Substitutions in a nanobody against a bacterial DUF6883 domain-containing protein

Target sequence: MRIRPDATISRDKLVKYLLVSRPWDDKSVFLSRAGYTLANPDDLEHAIRELAASVGASEDARNEYGVFWRVEGELVGPLARLAVELIWMRRQINERFPFVALKPRRVPKKPAKPGDSHVA

Starting nanobody (VHH) sequence: QVQLVESGGGSVQAGGSLRLSCAASGSLSRFEGVGWFRQAPGKEREGVAALNTYSGKTYYADSVKGRFTVSLDNAKNTVYLQMNSLKPEDTALYYCAASWFFGFVFGDHYEIAYWGQGTQVTVSA

Predicted complex (target, then binder):
């Protein structure tokens, strides 16, 4: 399934959550590696929408309020590409499709030394 | 689907300690935020403590800071809440939660992926 073009991205998710540095939240440091800061929240929004339009979404979880959908891919930023998972929710009550979260996607950091691996 | 089951609640005198556990039926590594909420009678459910599973950073509500400690055992898929120096105002139903993002303690509760059924903590004066 593809995320609908009319799916919502709250401005507060960008400027009060993702792009804000907090003692317990490191998303802003991760996003800054690609050039996303509070100075360019529209760039981040556009990158999220472009990624969501370009790949299919997978069902990831359900709760009493709706269904979570995951989009995996790369955000293409001004300074770098970031491997991410985007989480969206199709709400049961009103059929709205809000963007919920962005998280770094796990990638291998580096290979094991040749002598340490017995099978690849 | 992941199920969360809390345990360790009970009754204790003020100044006492309890340790809550939240066992998950599957890996919690997909959830950036895990933690605890509580709801006292007649009050709104509030975030108590949370842990970022990626960074290990923690959050505590001001009312519990210095007294409560949240931790995660990835091998057991279990979240803990150590509660020390308990006060009567800590009396509440305590819920475990798992979320896609760590900021979930400040967000809308419908965005939380999974909730436990809750465990009661009662602190006598």
């Amino acid at each position: 399934m593809r995320i609908r073009p009319d799916a919502t991205i709250s401005r507060d998710k960008l400027v009060k959550y993702l792009l804000v540095s907090r003692p317990w939240d490191d998303k802003s440091v991760f996003l800054s590696r690609a050039g996303y800061t509070l100075a360019n929240p529209d760039d981040l929004e556009h990158a999220i929408r472009e990624l969501a339009a370009s790949v299919g979404a997978s069902e990831d979880a359900r709760n009493e309020y709706g269904v979570f959908w995951r989009v995996e891919g790369e955000l293409v930023g001004p300074l770098a590409r970031l491997a991410v998972e985007l989480i969206w929710m199709r709400r049961q009550i009103n059929e709205r499709f809000p963007f919920v979260a962005l998280k770094p996607r796990r990638v291998p950091k580096k290979p094991a030394k040749p002598g340490d691996s017995h099978v690849a | 689907q992941v199920q969360l089951v809390e345990s360790g609640g009970g009754s204790v005198q003020a100044g006492g300690s309890l340790r809550l556990s939240c066992a998950a039926s599957g890996s919690l590594s997909r959830f950036e935020g895990v933690g605890w909420f509580r709801q006292a009678p007649g009050k709104e459910r509030e975030g108590v403590a949370a842990l970022n599973t990626y960074s290990g950073k923690t959050y505590y509500a001001d009312s519990v800071k210095g007294r409560f400690t949240v931790s995660l055992d990835n091998a057991k898929n279990t979240v803990y809440l150590q509660m020390n120096s308990l006060k009567p105002e800590d009396t509440a139903l305590y819920y475990c939660a798992a979320s896609w993002f760590f900021g979930f303690v400040f967000g809308d509760h419908y965005e939380i992926a999974y909730w436990g059924q809750g465990t009661q903590v009662t602190v006598s004066a």

The site on the DUF6883 protein includes a strand surface carrying Asp60, Ala61, Asn63, Phe68 and Ile87, the helical residues Lys13 and Tyr17, and a loop bearing Trp24. The nanobody meets it mainly through CDR3, with help from CDR1 and CDR2. Numbering is sequential along each chain and follows no antibody scheme. All structures and outcomes here are computational predictions, and none comes from an assay.

Round 1 tries Tyr114Phe in CDR3, where the tyrosine rests against target Ala61. The variant is level with the starting design by the score, so the start remains the baseline, the best design so far. Phenylalanine keeps the contact, suggesting that the hydroxyl adds little.

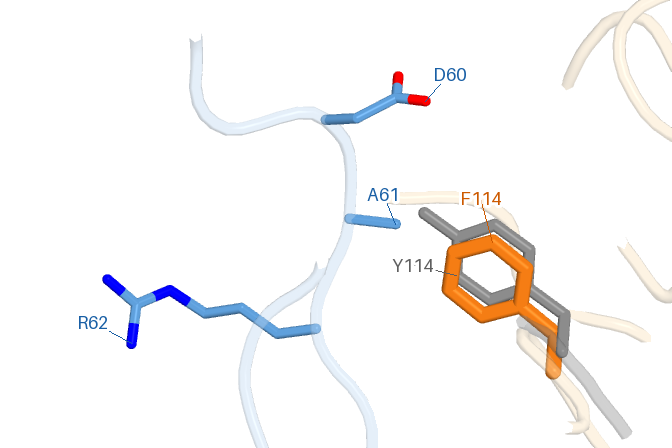
Tyr114Phe beside target Asp60, Ala61 and Arg62, with the old side chain gray, the new one orange and target residues blue. Each close-up shows one of several predicted models, with close polar atoms joined by dashes; the text counts only contacts that most of the models share.

Round 2 makes Ala113Asp, at a CDR3 alanine that grazes target Arg62, Asn63 and Phe68. By the score it is far inferior to the baseline. No reliable pose emerges, perhaps because a carboxylate is costly to bury beside Phe68.

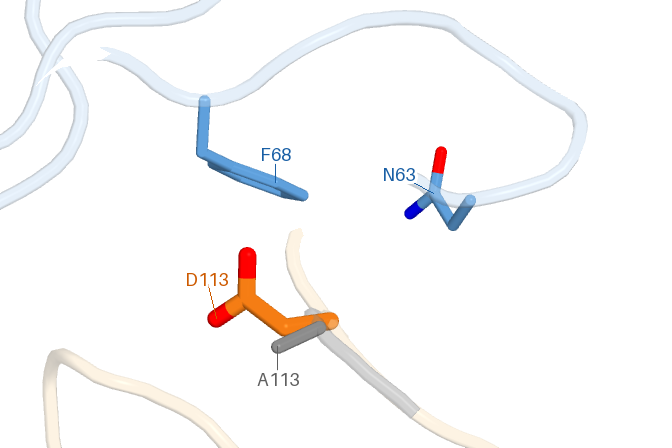
Ala113Asp overlaid on the baseline pose, with target Asn63 and Phe68.

Round 3 tests Phe101Tyr, altering a CDR3 ring that lies against target Tyr17, Val100 and Ala101. It is superior by the score and becomes the baseline. Tyrosine retains the Tyr17 and Ala101 contacts, while binder Lys57 gains a hydrogen bond to the backbone of target Pro23. A ring with a polar tip may suit this partly polar patch.

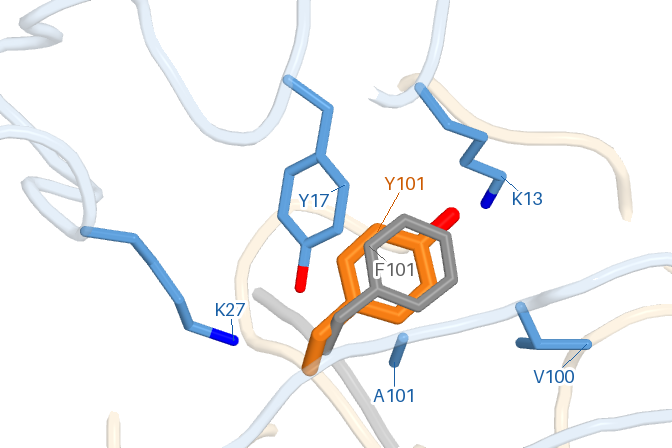
Phe101Tyr among target Lys13, Tyr17, Val100 and Ala101.

In round 4, Tyr101Leu replaces that ring against target Tyr17 and Ala101. The result is far inferior by the score. The nanobody cannot be placed with confidence, which suggests that hydrophobicity alone does not replace a flat aromatic face.

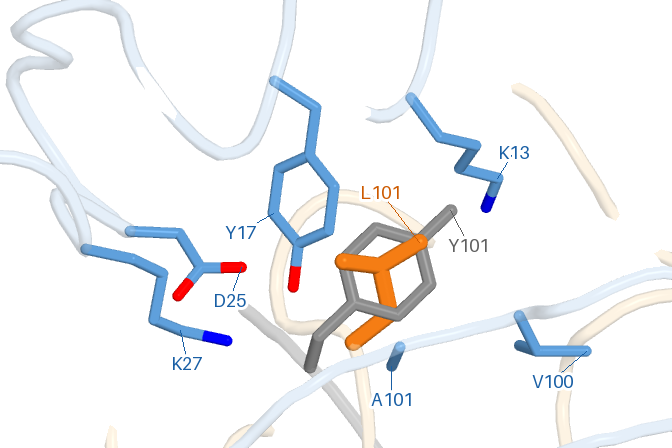
Tyr101Leu among target Lys13, Tyr17, Val100 and Ala101.

Round 5 combines Lys57Asp + Phe102Lys + Gly103Pro + Ile112Ala. In the baseline, Lys57 bonds to the target's Pro23 backbone, Phe102 lies on target Trp24 and Asp25, Gly103 skims that pair, and the Ile112 backbone bonds to target Asn63. The combination is far inferior by the score and has no dependable pose. Losing a ring at Trp24 or constraining CDR3 with proline could be responsible, but neither is isolated.

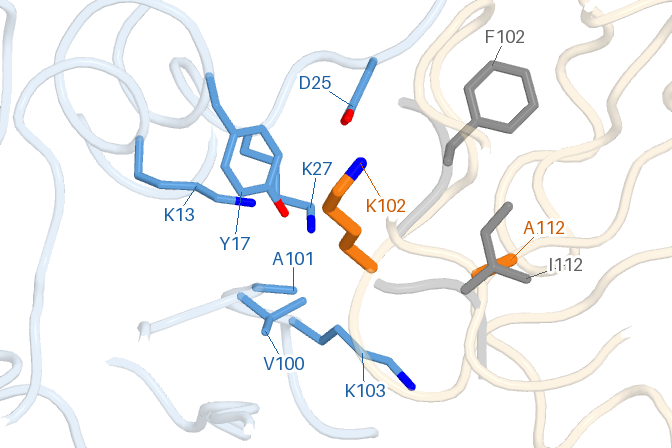
Phe102Lys and Ile112Ala overlaid on the baseline pose, with target Lys13, Tyr17, Asp25 and Lys27.

Round 6 applies Arg30His + Asn52Met + Phe106Tyr + Glu111Thr. Binder Arg30 and Glu111 form salt bridges with target Asp60 and Lys13 respectively, while Phe106 presses on target Trp24 and Asn52 just reaches it. By the score, this set is far inferior. Its placement is uncertain, plausibly because both charged side chains are gone, though the four effects cannot be separated.

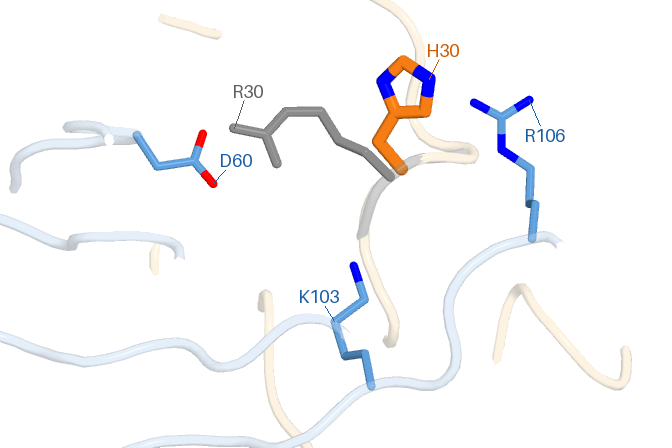
Arg30His overlaid on the baseline pose, with target Asp60, Lys103 and Arg106.

Round 7 pairs Lys57Ser + Trp100Tyr. The CDR2 lysine bonds to the target's Pro23 backbone, and the CDR3 tryptophan covers target Asp60, Ala61, Phe68 and Ile87. The pair is superior by the score, and both are carried forward. Ser57 sits against target Trp24, while Tyr100 still meets Phe68 and Ile87 and adds a hydrogen bond to Asp60. Tyrosine plausibly suits a hydrophobic patch with an acidic edge, although either substitution could supply the gain.

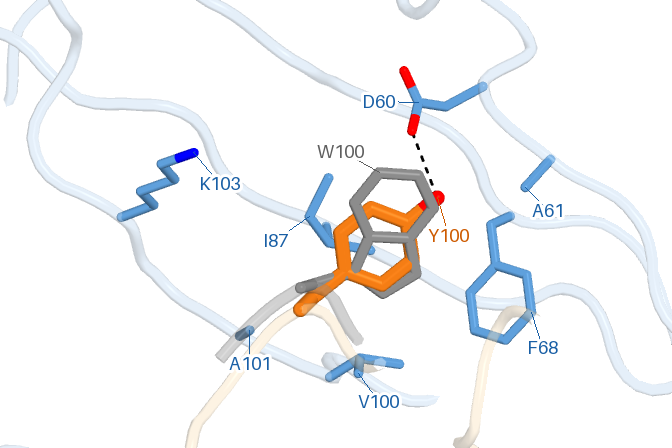
Trp100Tyr with target Asp60, Ala61, Phe68 and Ile87.

Round 8 makes Tyr101Val, where the ring now touches target Tyr17, Val100 and Ala101. The variant proves far inferior by the score. Valine reaches Tyr17 and Ala101, but the nanobody moves and its Phe106 leaves target Trp24. Together with the leucine result, this suggests that a ring at 101 helps position CDR3.

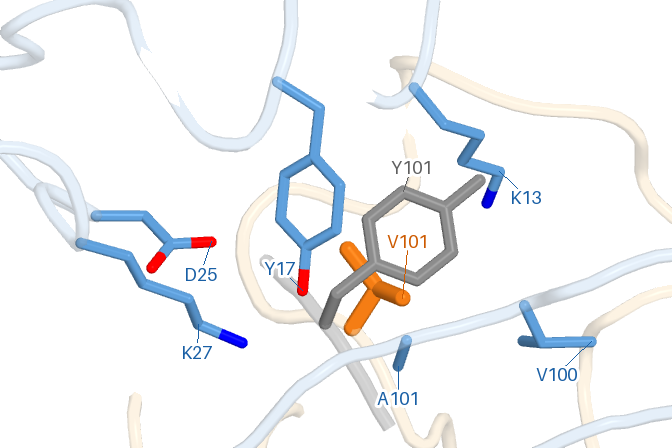
Tyr101Val among target Lys13, Tyr17, Val100 and Ala101.

Round 9 tries Tyr54Ala + Ser55Tyr + Thr58Ser + Tyr114Phe. Tyr54 has no lasting target contact, Ser55 and Thr58 brush target Trp24, and Tyr114 rests on target Ala61. The set is inferior by the score. Tyr55 now lies against Trp24 and the other contacts are unchanged, leaving the loss unexplained. Since Tyr114Phe alone is neutral, the three CDR2 substitutions are the likelier cause.

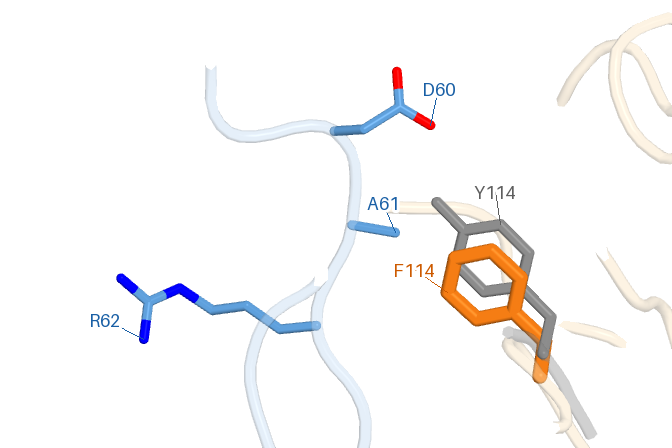
Tyr114Phe beside target Asp60, Ala61 and Arg62.

Round 10 combines Phe31Met + Tyr54Asp + Ser99Ala + Ala113Pro. Of the old residues, only Ala113 consistently reaches the target, lightly, at Arg62, Asn63 and Phe68. Superior by the score, this variant becomes the baseline. Pro113 settles against Phe68, and Asp54 grazes target Lys103. In CDR1, Arg30 gains a salt bridge to target Glu85, and Glu32 comes against Lys103. Proline may stiffen the loop while offering a compact nonpolar surface, but the credit cannot be assigned to one substitution.

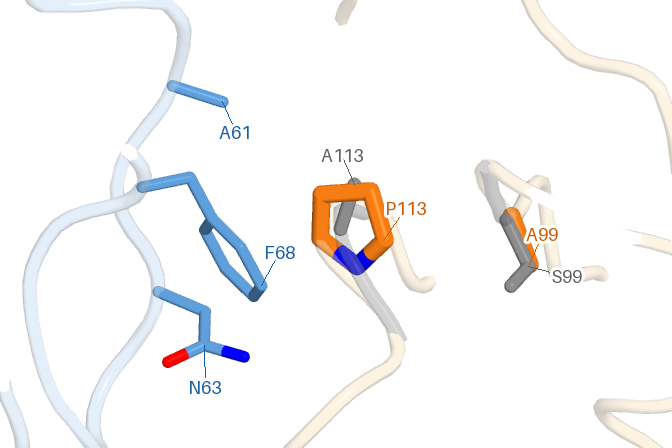
Ala113Pro and Ser99Ala with target Ala61, Asn63 and Phe68.

Round 11 applies Asn52Tyr + Ser55Leu + Tyr100Lys + Phe102His. Asn52 now bonds to the backbone of target Trp24, and Ser55 skims that residue. Tyr100 engages target Asp60, Phe68 and Ile87, and Phe102 covers target Trp24 and Asp25. The outcome is far inferior by the score. In an altered pose, Tyr52 and Leu55 meet Trp24, His102 moves to target Tyr17 and Val100, and binder Tyr101 moves to Asp60 and Phe68. Lys100 pairs with Asp60, but binder Arg30 loses its salt bridges. The new charge pair apparently fails to repay the rearrangement.

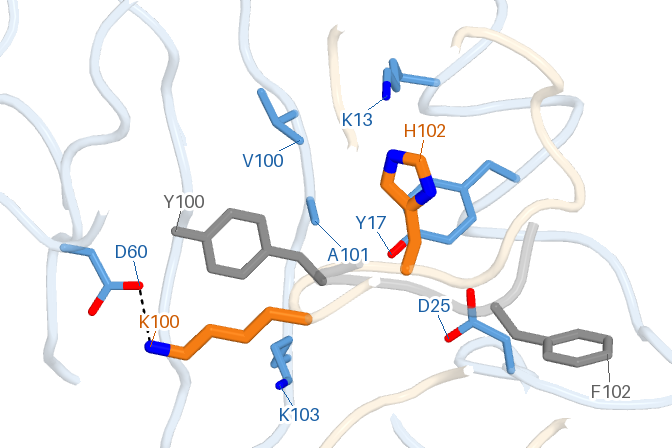
Tyr100Lys and Phe102His with target Tyr17, Asp25, Asp60, Val100 and Lys103.

Round 12 tests Asp54Tyr + Tyr101Ser + Tyr110Ser + Pro113Ala. Asp54 grazes target Lys103, and Tyr101 bonds to target Lys13 while lying on Tyr17 and Ala101. Tyr110 spans target Tyr65, Met89 and Arg91, with a backbone bond to Asn63, and Pro113 meets target Phe68. By the score the variant is inferior. Tyr54 loses touch with the target and Ala113 makes only light contact. Ser101 hydrogen-bonds to Tyr17, while Ser110 keeps Asn63 and Tyr65 and bonds to Arg91. Reduced packing at 101 and 113 may outweigh these polar gains.

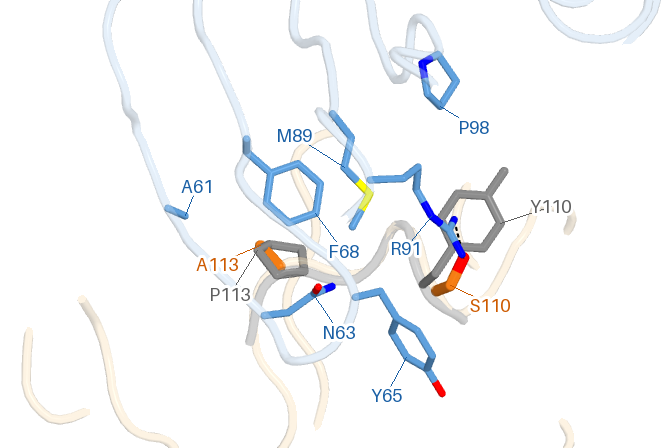
Tyr110Ser and Pro113Ala with target Asn63, Tyr65, Phe68, Met89 and Arg91.

Round 13 pairs Ile112Tyr + Pro113Phe, where the isoleucine backbone bonds to target Asn63 and the proline rests on target Phe68. The pair is far inferior by the score. No trustworthy pose results, possibly because two large rings crowd a stretch that runs close to the target.

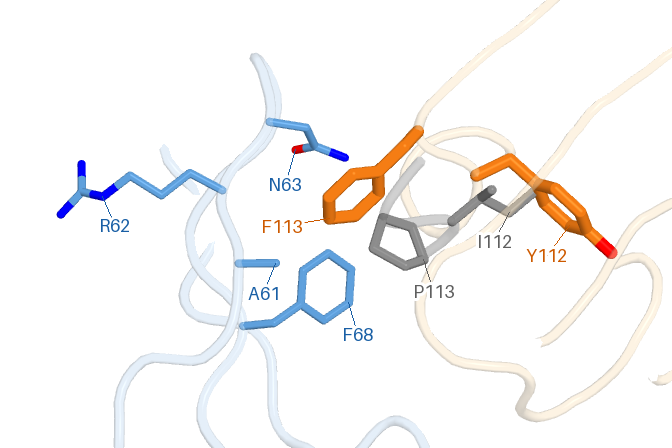
Ile112Tyr and Pro113Phe overlaid on the baseline pose, with target Ala61, Arg62, Asn63 and Phe68.

Round 14 makes Ser55Thr + Tyr110Ser. Ser55 brushes target Trp24, and Tyr110 engages target Asn63, Tyr65, Met89 and Arg91. The variant is comparable by the score, and the baseline stands. Thr55 has no stable contact, and binder Glu32 no longer rests on target Lys103. Ser110 keeps Asn63 and Tyr65 and hydrogen-bonds to Arg91, which also gains a salt bridge with binder Asp108. These polar contacts may offset the missing ring, pointing to the other substitutions as the trouble in round 12.

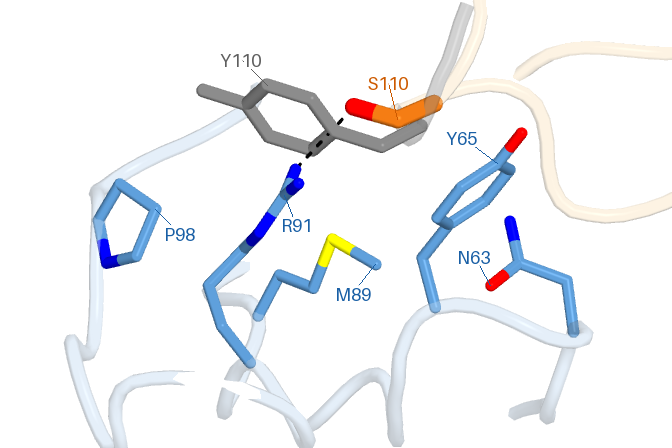
Tyr110Ser with target Asn63, Tyr65, Met89 and Arg91.

Round 15 tries Val105Tyr, at a CDR3 residue without persistent target contact. By the score it is essentially level, and it is not kept. Binder Tyr101 regains contact with target Val100, but Tyr105 itself finds no steady partner, which probably explains the indifference.

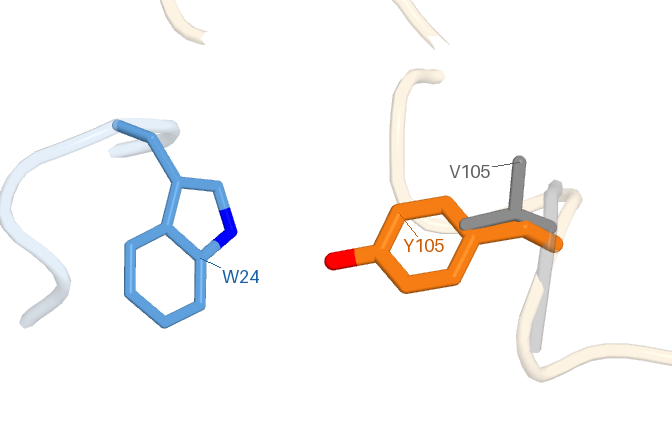
Val105Tyr with target Trp24.

The best design is the baseline from round 10, carrying Phe31Met + Tyr54Asp + Lys57Ser + Ser99Ala + Trp100Tyr + Phe101Tyr + Ala113Pro. It is far superior to the start by the score, and its interface is predicted with confidence.

Final sequence: QVQLVESGGGSVQAGGSLRLSCAASGSLSRMEGVGWFRQAPGKEREGVAALNTDSGSTYYADSVKGRFTVSLDNAKNTVYLQMNSLKPEDTALYYCAAAYYFGFVFGDHYEIPYWGQGTQVTVSA

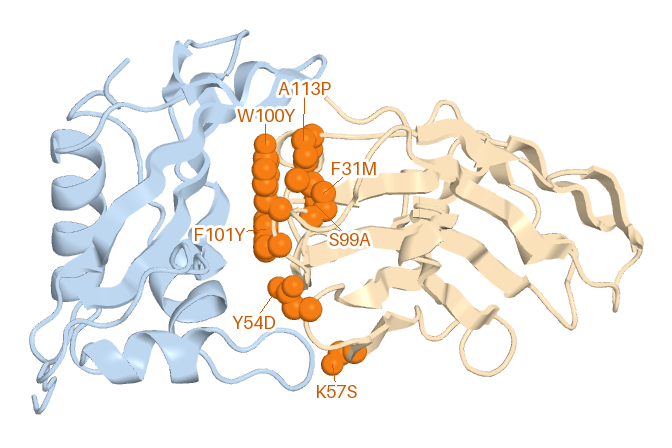
The final complex, with the target pale blue, the nanobody pale orange and side chains that differ from the start as orange spheres.

Against this target, the predictions favor an aromatic CDR3: tyrosine at 100 for target Asp60, Phe68 and Ile87, and tyrosine at 101 for target Lys13 and Tyr17. Only the gain at 101 is isolated by a single substitution. The favored design also keeps Phe102 and Phe106 on target Trp24, a compact proline at 113 against Phe68, and backbone bonds from 110 and 112 to target Asn63. Binder Arg30 pairs with target Asp60 and Glu85, and binder Glu32 and Glu111 with target Lys27 and Lys13 respectively. Positions 105, 110 and 114 appear to tolerate the replacements tried. The predictions disfavor aliphatic residues at 101 and aspartate at 113 and, on evidence from combined substitutions only, bulky rings at 112 and 113, lysine at 100 or 102, and loss of the salt bridges.